Engineer: The target is mRNA interferase from Actinomycetes: MSQSRLAPWQVWLVDFGNPVGHEEGGVRPAVVVGSTAHCRFPIGMAIVVPLTSRDRGLEHHVRIDSPASGLARPSWARTEDLTAVSTERFRRQQPLGTASSDEIARLSEWLREMVAFTP

The starting antibody Fv is: VH: QVQLVESGGGVVRPGRSLRLSCAASGFTFSKSKMNWVRQAPGKGLEWVAYIESSGNTKYYRDSVKGRFTISRDDSKNTLYLQMNSLRTEDTAVYYCARILEIKDDGGGFYWVIAVWGLGTTVTVSS VL: DIVMTQSPLSLSVTPGEPASISCRSSQSLVDGFGYINLDWYLQKPGHSPQLLIYLASRRFSGVPDRFSGSGSGTEYTLKISRVEAEDVGVYYCMQGDQYPYTFGQGTKLEIK

Here is the predicted structure of the unmutated complex.
Amino acid sequence: MSQSRLAPWQVWLVDFGNPVGHEEGGVRPAVVVGSTAHCRFPIGMAIVVPLTSRDRGLEHHVRIDSPASGLARPSWARTEDLTAVSTERFRRQQPLGTASSDEIARLSEWLREMVAFTP
Amino acid sequence: QVQLVESGGGVVRPGRSLRLSCAASGFTFSKSKMNWVRQAPGKGLEWVAYIESSGNTKYYRDSVKGRFTISRDDSKNTLYLQMNSLRTEDTAVYYCARILEIKDDGGGFYWVIAVWGLGTTVTVSS
Amino acid sequence: DIVMTQSPLSLSVTPGEPASISCRSSQSLVDGFGYINLDWYLQKPGHSPQLLIYLASRRFSGVPDRFSGSGSGTEYTLKISRVEAEDVGVYYCMQGDQYPYTFGQGTKLEIK
Repeated sequence: MSQSRLAPWQVWLVDFGNPVGHEEGGVRPAVVVGSTAHCRFPIGMAIVVPLTSRDRGLEHHVRIDSPASGLARPSWARTEDLTAVSTERFRRQQPLGTASSDEIARLSEWLREMVAFTP
Repeated sequence: QVQLVESGGGVVRPGRSLRLSCAASGFTFSKSKMNWVRQAPGKGLEWVAYIESSGNTKYYRDSVKGRFTISRDDSKNTLYLQMNSLRTEDTAVYYCARILEIKDDGGGFYWVIAVWGLGTTVTVSS
Repeated sequence: DIVMTQSPLSLSVTPGEPASISCRSSQSLVDGFGYINLDWYLQKPGHSPQLLIYLASRRFSGVPDRFSGSGSGTEYTLKISRVEAEDVGVYYCMQGDQYPYTFGQGTKLEIK
């Protein structure tokens, strides 16, 4: 069975492997934050933000809790940990779900703070 | 002191509409995720619909999708279920229910349906 | 939809004796973080449901310690170590792993 087509704001179960330093490791949900254009590149890569089940009280850890996300519990997207991974690290044939419009807006706001853009 | 009180149930013919209300008190309704759950006579519990605290995200079981609309009015601390095109299969006691966030031992949070109203009875018969 | 199957569907228990109720799910209830999304409810006669156990094994606030839950994967058990008259009612398991949330068909507990 082949994996579902990658699209922005999908929530996938991702195996991040063994961490180095302060990286998040192991199997955990992650939100695709790569653009439609990036998702369509024929390179087998996704830009994702990993989720944690723990609330650390940080504003840039964006809460993801909508039913559409497919998550069974409140979760927090660690926007400072955005990273690129091979889609071979995805552990399901389908996404768990998709972030809600409110969650997308908050993710977008904080991701702008995490990436160096120049005017 | 936390209370959920449903109203608006009754006896109607198939194809008619009813609007259920659920008055909430004793907690911050505007920050709460809410559900409707129903129970047909002599049967088990069946989840019906969900609305998030902002009111922007709603989710329905397939059998009521397109016929039922969940909504909320935070200024009145009231949850609603608009039920259109009612069928005999919709006959049930309808419970308003609040999702509570519980901190688990692992430092995370878990959703439970912990606060239930008294229920209101909807009977759809010809 | 995840199907939840309870057994037995009814129980008669002598007061002071133990009771055990099983629940089976059509797929694992372990989520992406490794937590078990299985809850137990009691509906006493004439009342709305009340939460007893969450995350398969954790007692909700105010629930007596004679209630315990266990299980993993697709098999779950609720135990009452010494049944009391107030425990009469219908017990439901519910999965909270994915929408739509689904309940078992219920187990009616009666006192002999």

Analyst: All structures and binding outcomes here are predictions, with no measurements behind them.

Engineer: Numbering each chain sequentially, the first mutant combines VL G32E, F33V and G96S. What do the old residues touch, and what happens?

Analyst: VL Phe33 lies against target Pro29, Leu51, Thr52, Ser53, Arg73 and Ser75. VL Gly32 grazes target Leu13 and Val27 through Pro29, and VL Gly96 grazes target Ala72. Predicted affinity is lower, and the mutant has no reliable pose. Losing the broad aromatic contact is a plausible cause, though the replacements cannot be separated.

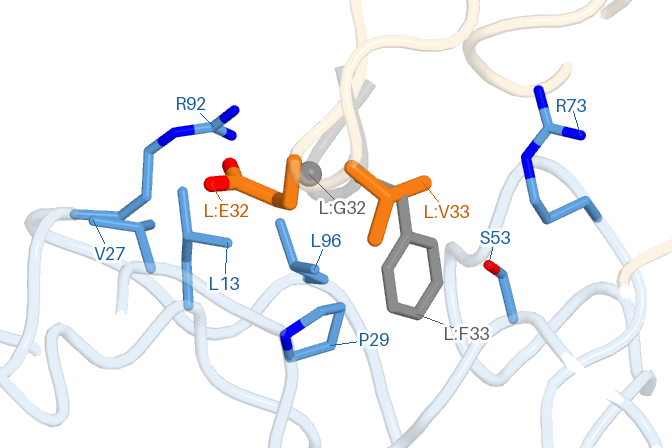
VL F33V and G32E are overlaid on the earlier pose near target Leu13, Pro29 and Arg73, with old side chains gray, new ones orange and target residues blue. These views use one predicted model apiece and draw its polar contacts as dashes; the text goes by what most predictions agree on, which may be fewer bonds.

Engineer: What about VH G106Y with W111H?

Analyst: The VH Gly106 backbone hydrogen-bonds to target Arg54, while VH Trp111 rests on target Asp65, Ala72, Arg73 and Pro74. This pair lowers predicted affinity and leaves the binding geometry uncertain. Histidine may cover too little surface, tyrosine may crowd the loop, or both.

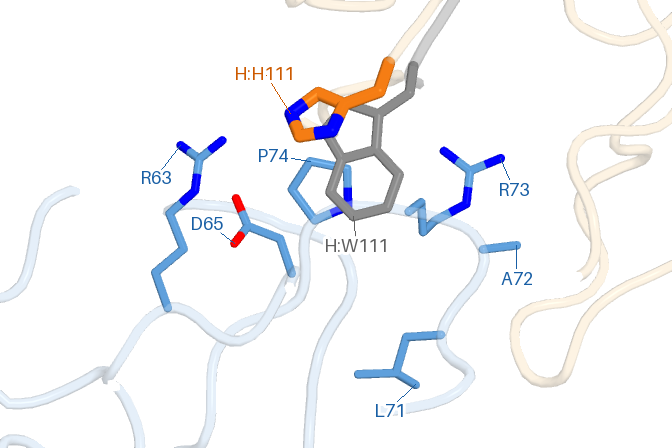
VH W111H is shown with target Asp65, Ala72, Arg73 and Pro74.

Engineer: VL Tyr35 sits against target Arg73. How does VL Y35W fare?

Analyst: Predicted affinity is lower. There is no dependable pose to explain why, but the larger ring may fit poorly beside the arginine.

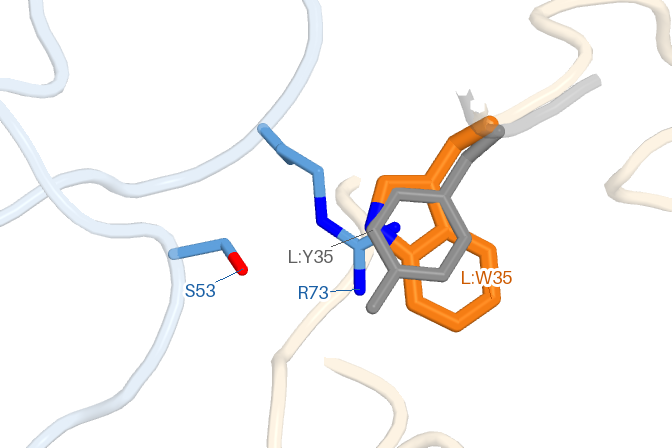
VL Y35W appears beside target Ser53 and Arg73.

Engineer: And VH E101Q?

Analyst: VH Glu101 forms a salt bridge with target Arg63 and touches target Pro74, but lies near the like-charged target Asp65. With glutamine, predicted affinity falls and the new contacts are unclear. The salt bridge is probably worth more than any relief from repulsion.

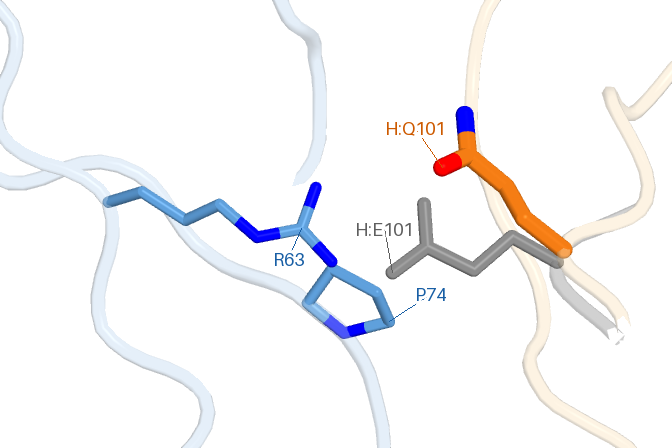
VH E101Q is overlaid on the earlier pose with target Arg63 and Pro74.

Engineer: Suppose VH T57Q comes with VL D31W.

Analyst: VH Thr57 just reaches target Pro67 and Ser100, and VL Asp31 makes a salt bridge with target Arg73. The mutant has lower predicted affinity and cannot be placed with confidence. Trading a charge pair for a bulky ring could explain it, although the VH replacement may contribute.

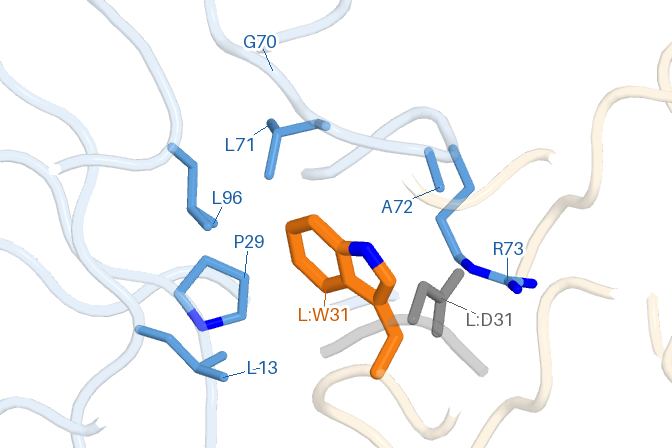
VL D31W is shown among target Pro29, Ala72 and Arg73.

Engineer: What do VH G106D and F109V do together?

Analyst: VH Gly106 has its backbone bond to target Arg54, and VH Phe109 contacts target Asp55, Pro74 and Trp76. Predicted affinity is much higher, so this becomes the working design. VH Asp106 keeps the backbone bond. VH Val109 still meets target Pro74 and Trp76, and its backbone now hydrogen-bonds to target Arg73. Elsewhere, VH Thr57 settles against target Pro67, and VH Glu101 leaves target Pro74. The smaller valine may let the loop seat better, but neither replacement can take sole credit.

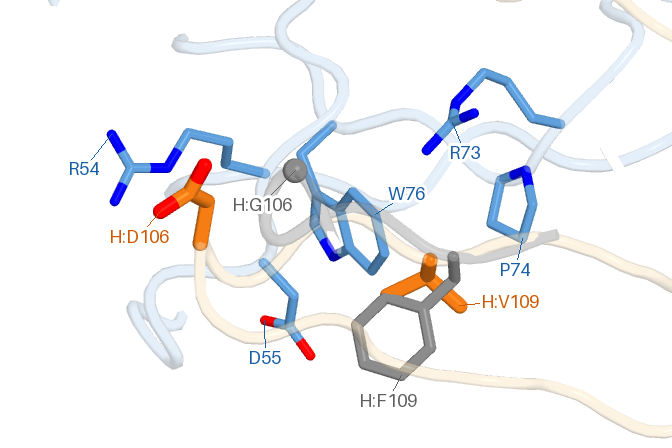
VH F109V and G106D appear with target Arg54, Asp55, Arg73, Pro74 and Trp76.

Engineer: From that working design, what does VL F33S do?

Analyst: VL Phe33 spans target Arg28, Pro29, Leu51 through Ser53, Arg73 and Ser75. Serine makes predicted affinity much lower, with no trustworthy pose. A small polar side chain presumably cannot cover the surface that the ring buries.

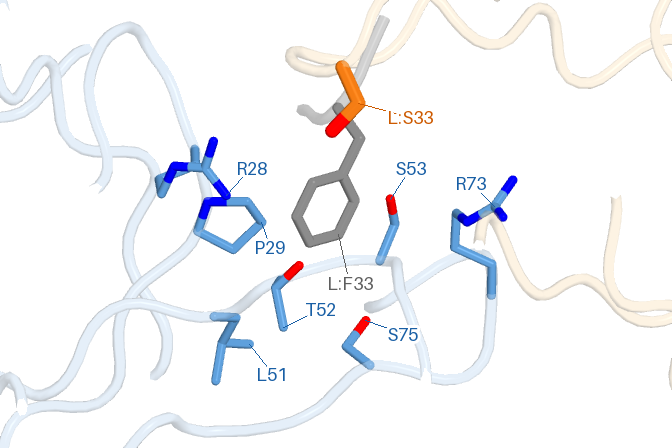
VL F33S is overlaid on the earlier pose beside target Pro29, Leu51, Ser53 and Arg73.

Engineer: VH Lys33 pairs with target Asp65 in a salt bridge. What about VH K33R?

Analyst: Predicted affinity is about the same, and the working design keeps lysine. Arginine preserves the bridge but approaches the positive target Arg63, which may cancel any benefit.

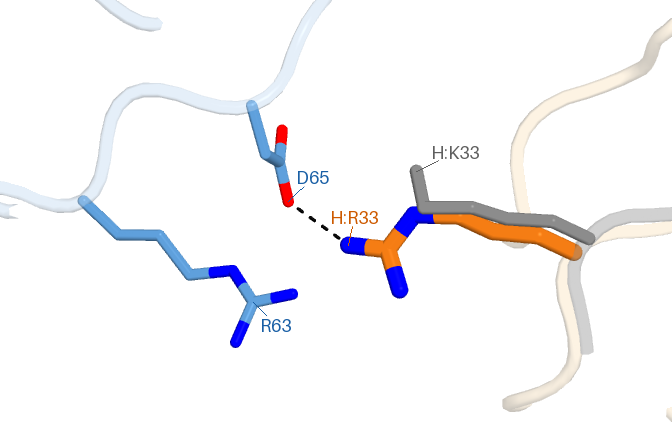
VH K33R is shown with target Arg63 and Asp65.

Engineer: Next come VH G107A and G108N with VL D97L.

Analyst: VH Gly107 shares a backbone-to-backbone hydrogen bond with target Asp55. VH Gly108 only brushes target Ser53, Arg54 and Arg73, as VL Asp97 does target Ala72. Predicted affinity is higher, and all three replacements enter the working design. VH Ala107 retains the backbone bond, VH Asn108 adds a hydrogen bond to target Ser53, and VL Leu97 remains peripheral. The new bond may help, as may a less flexible loop with fewer glycines, but their effects are not isolated.

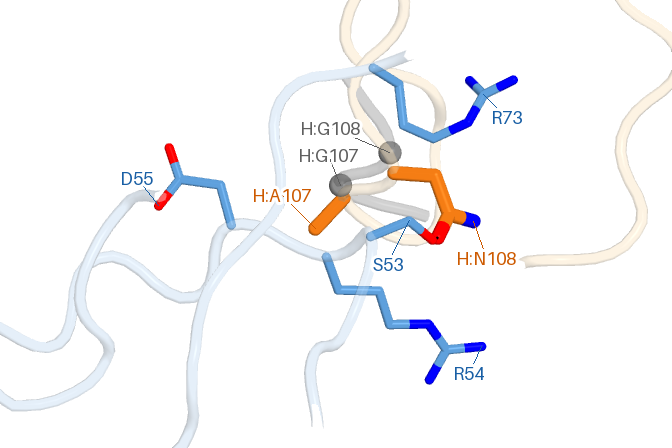
VH G107A and G108N appear beside target Ser53, Arg54, Asp55 and Arg73.

Engineer: How about VH D106Y?

Analyst: VH Asp106 now makes only slight contact with target Arg54. Predicted affinity comes out much lower, and the pose is uncertain. So light a contact does not explain the loss. Aspartate may suit the positive surroundings of target Arg54 and Arg56, or the loop may lack room for tyrosine.

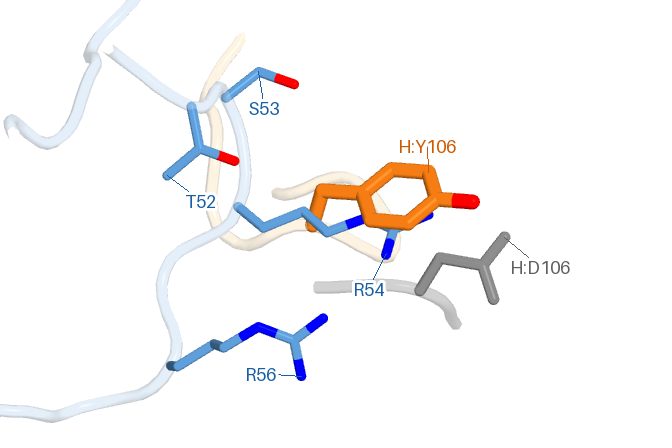
VH D106Y is overlaid on the earlier pose near target Ser53, Arg54 and Arg56.

Engineer: VH Tyr110 leans on target Arg73. What follows from VH Y110S?

Analyst: Predicted affinity rises, and serine joins the working design. It hydrogen-bonds to target Arg73, while VH Lys103 gains contact with target Asp55. A compact polar partner seems to suit this side of the arginine better than a ring does.

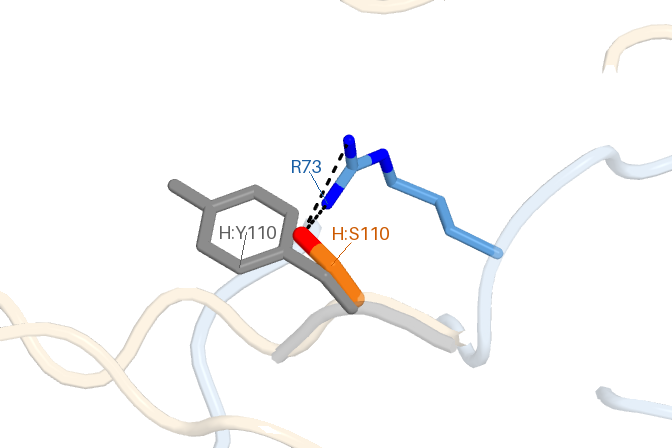
VH Y110S is shown with target Arg73.

Engineer: What if VL F33Y and N37R are combined?

Analyst: VL Phe33 covers its patch around target Pro29 and Leu51, and VL Asn37 now just grazes target Ala72. The result is lower predicted affinity. VL Tyr33 keeps most of the packing and hydrogen-bonds to target Ser75. VL Arg37 bonds to the backbone of target Ala72, while VL Asp31 loses its contact there. The new bonds may not repay the cost of burying polar groups, or the added charge may be unwelcome near target Arg73.

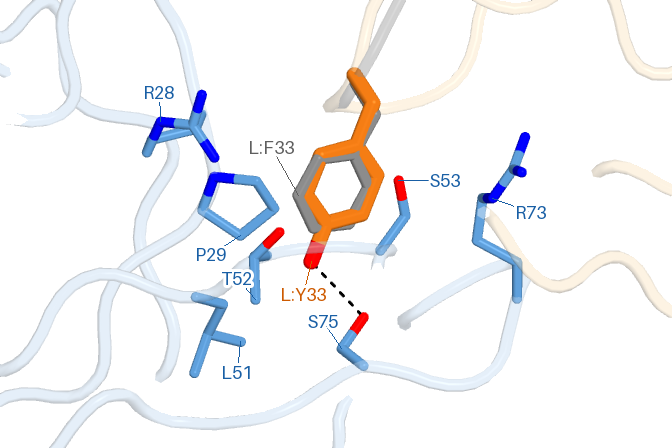
VL F33Y appears among target Pro29, Leu51, Arg73 and Ser75.

Engineer: And VL G32S, F33R and G96I?

Analyst: VL Phe33 holds that same patch, with VL Gly32 skimming target Leu13 and its neighbours and VL Gly96 skimming target Ala72. Predicted affinity drops sharply. VL Arg33 hydrogen-bonds to target Ser75 but packs only against target Pro29 and Ser53, and VL Asp31 loses its salt bridge to target Arg73. VL Ser32 meets target Leu13, VL Tyr99 meets target Pro67, and VL Ile96 makes little contact. The lost packing and charge pair probably outweigh those additions.

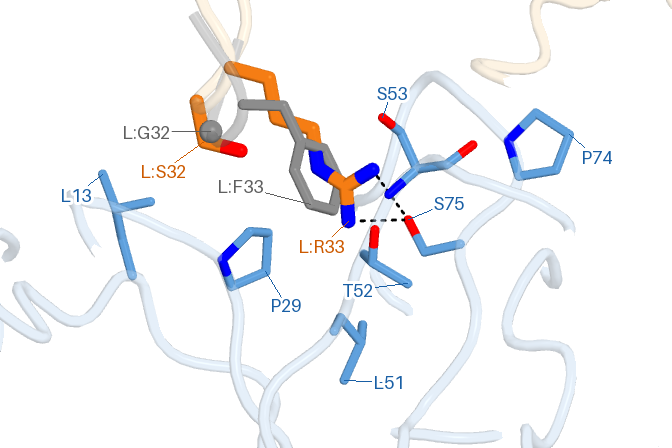
VL F33R and G32S are shown with target Leu13, Pro29, Ser53 and Ser75.

Engineer: Another mutant carries VH E101D, VH N108Y and VL G96S. How does it compare?

Analyst: VH Glu101 pairs with target Arg63, VH Asn108 bonds to target Ser53, and VL Gly96 lightly touches target Ala72. Predicted affinity is much lower. VH Asp101 keeps the salt bridge and VL Ser96 stays marginal, but VH Tyr108 exchanges the hydrogen bond for packing against target Ser53 and Arg54. VH Lys103 loses its bond to the target Asp55 backbone, although VL Asn37 gains one to target Arg73. Disturbed bonding along the target's Ser53 to Asp55 loop is a possible cause.

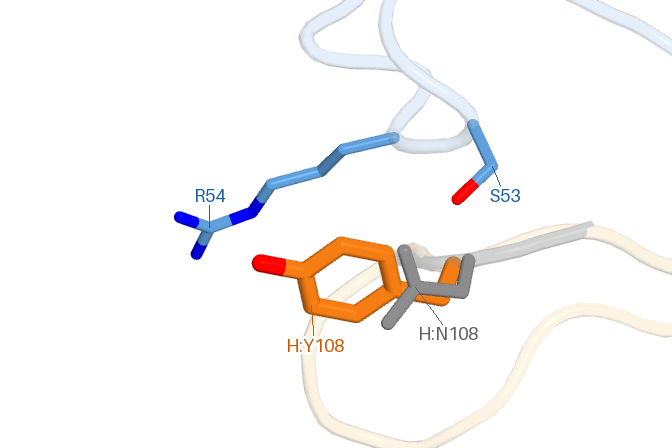
VH N108Y appears beside target Ser53 and Arg54.

Engineer: What about VH E101L alone?

Analyst: VH Glu101 still bridges to target Arg63, close to target Asp65. Leucine gives much lower predicted affinity and no credible pose. Together with the glutamine result, this suggests that the position needs a negative charge.

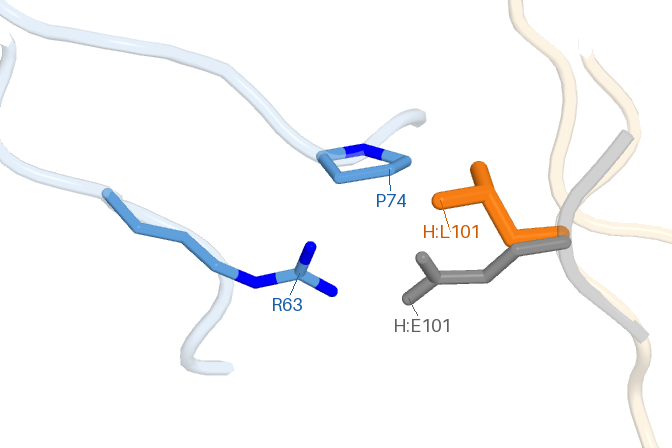
VH E101L is overlaid on the earlier pose with target Arg63 and Pro74.

Engineer: VL Asn37 has a glancing contact with target Ala72. What does VL N37I change?

Analyst: Predicted affinity is essentially unchanged, so asparagine stays. Isoleucine only brushes target Ala72 and Arg73, and VL Asp31 loses its packing against that alanine. The asparagine's amide seems to contribute little here.

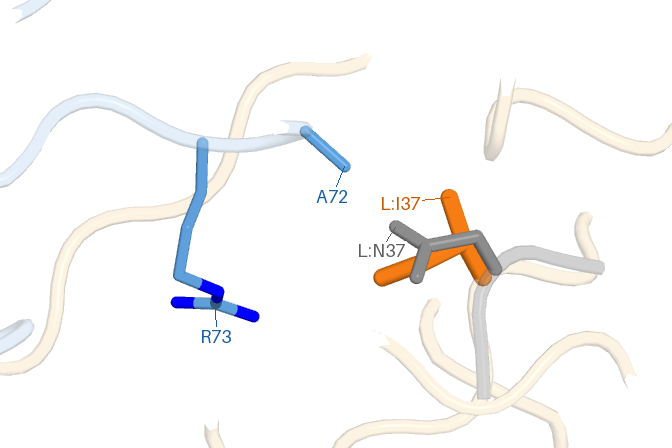
VL N37I is shown near target Ala72 and Arg73.

Engineer: And VH V109L with VL N37M?

Analyst: VH Val109 rests against target Pro74 and Trp76, with backbone bonds to target Ser53 and Arg73, while VL Asn37 grazes target Ala72. This mutant's predicted affinity is lower. VH Leu109 keeps those contacts and VL Met37 packs against the alanine. However, VH Lys103 loses its packing and backbone bond at target Asp55, and VL Asp31 loses target Ala72. Either larger side chain may be displacing its neighbours.

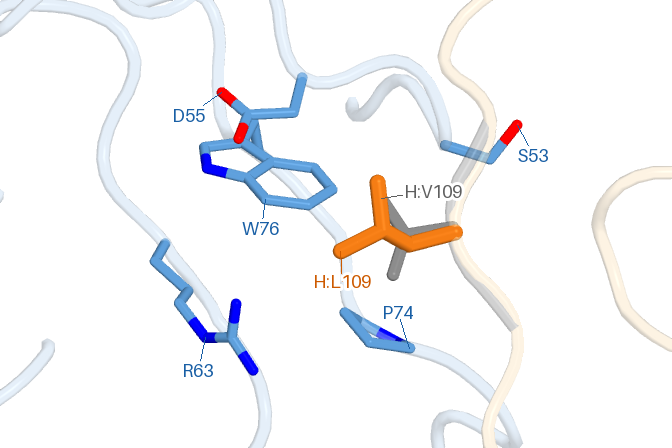
VH V109L appears with target Ser53, Asp55, Pro74 and Trp76.

Engineer: Which design is best overall?

Analyst: The working design carrying VH G106D, G107A, G108N, F109V and Y110S with VL D97L. Its predicted affinity is much higher than the start's, and its interface is modelled with confidence. Its sequence is: VH: QVQLVESGGGVVRPGRSLRLSCAASGFTFSKSKMNWVRQAPGKGLEWVAYIESSGNTKYYRDSVKGRFTISRDDSKNTLYLQMNSLRTEDTAVYYCARILEIKDDDANVSWVIAVWGLGTTVTVSS VL: DIVMTQSPLSLSVTPGEPASISCRSSQSLVDGFGYINLDWYLQKPGHSPQLLIYLASRRFSGVPDRFSGSGSGTEYTLKISRVEAEDVGVYYCMQGLQYPYTFGQGTKLEIK

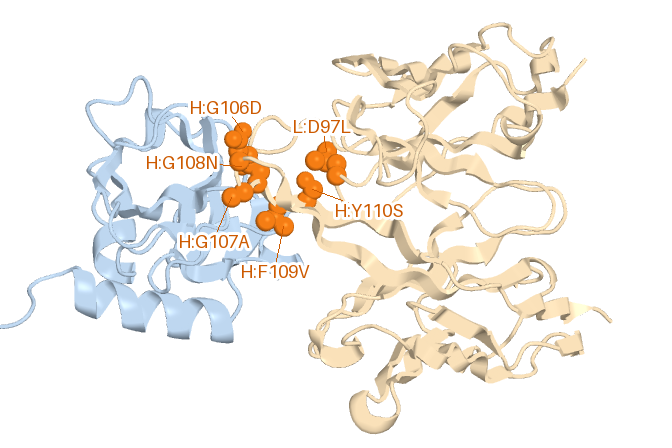
The whole final complex shows the target in pale blue, the binder in pale orange and the side chains that differ from the start as orange spheres.

Engineer: What does this target want from a binder?

Analyst: The predictions favor surrounding target Arg73 with an acid at VL 31, tyrosine at VL 35, serine at VH 110 and tryptophan at VH 111, while phenylalanine at VL 33 covers the adjoining patch. They favor an acid at VH 101 for target Arg63, and accept lysine or arginine at VH 33 near target Asp65. VH Tyr50, Thr57 and Tyr59 cover target Pro67.

Across VH 106 to 109, they favor compact side chains (aspartate, alanine, asparagine and valine) in a loop that hydrogen-bonds to target Ser53, Asp55 and Arg73, though that evidence comes mostly from combined replacements. They argue against tyrosine at VH 106, tryptophan at VL 35, neutralizing VH Glu101 and shrinking VL Phe33. New contacts also tend not to raise predicted affinity when they come at the cost of established hydrogen bonds or salt bridges.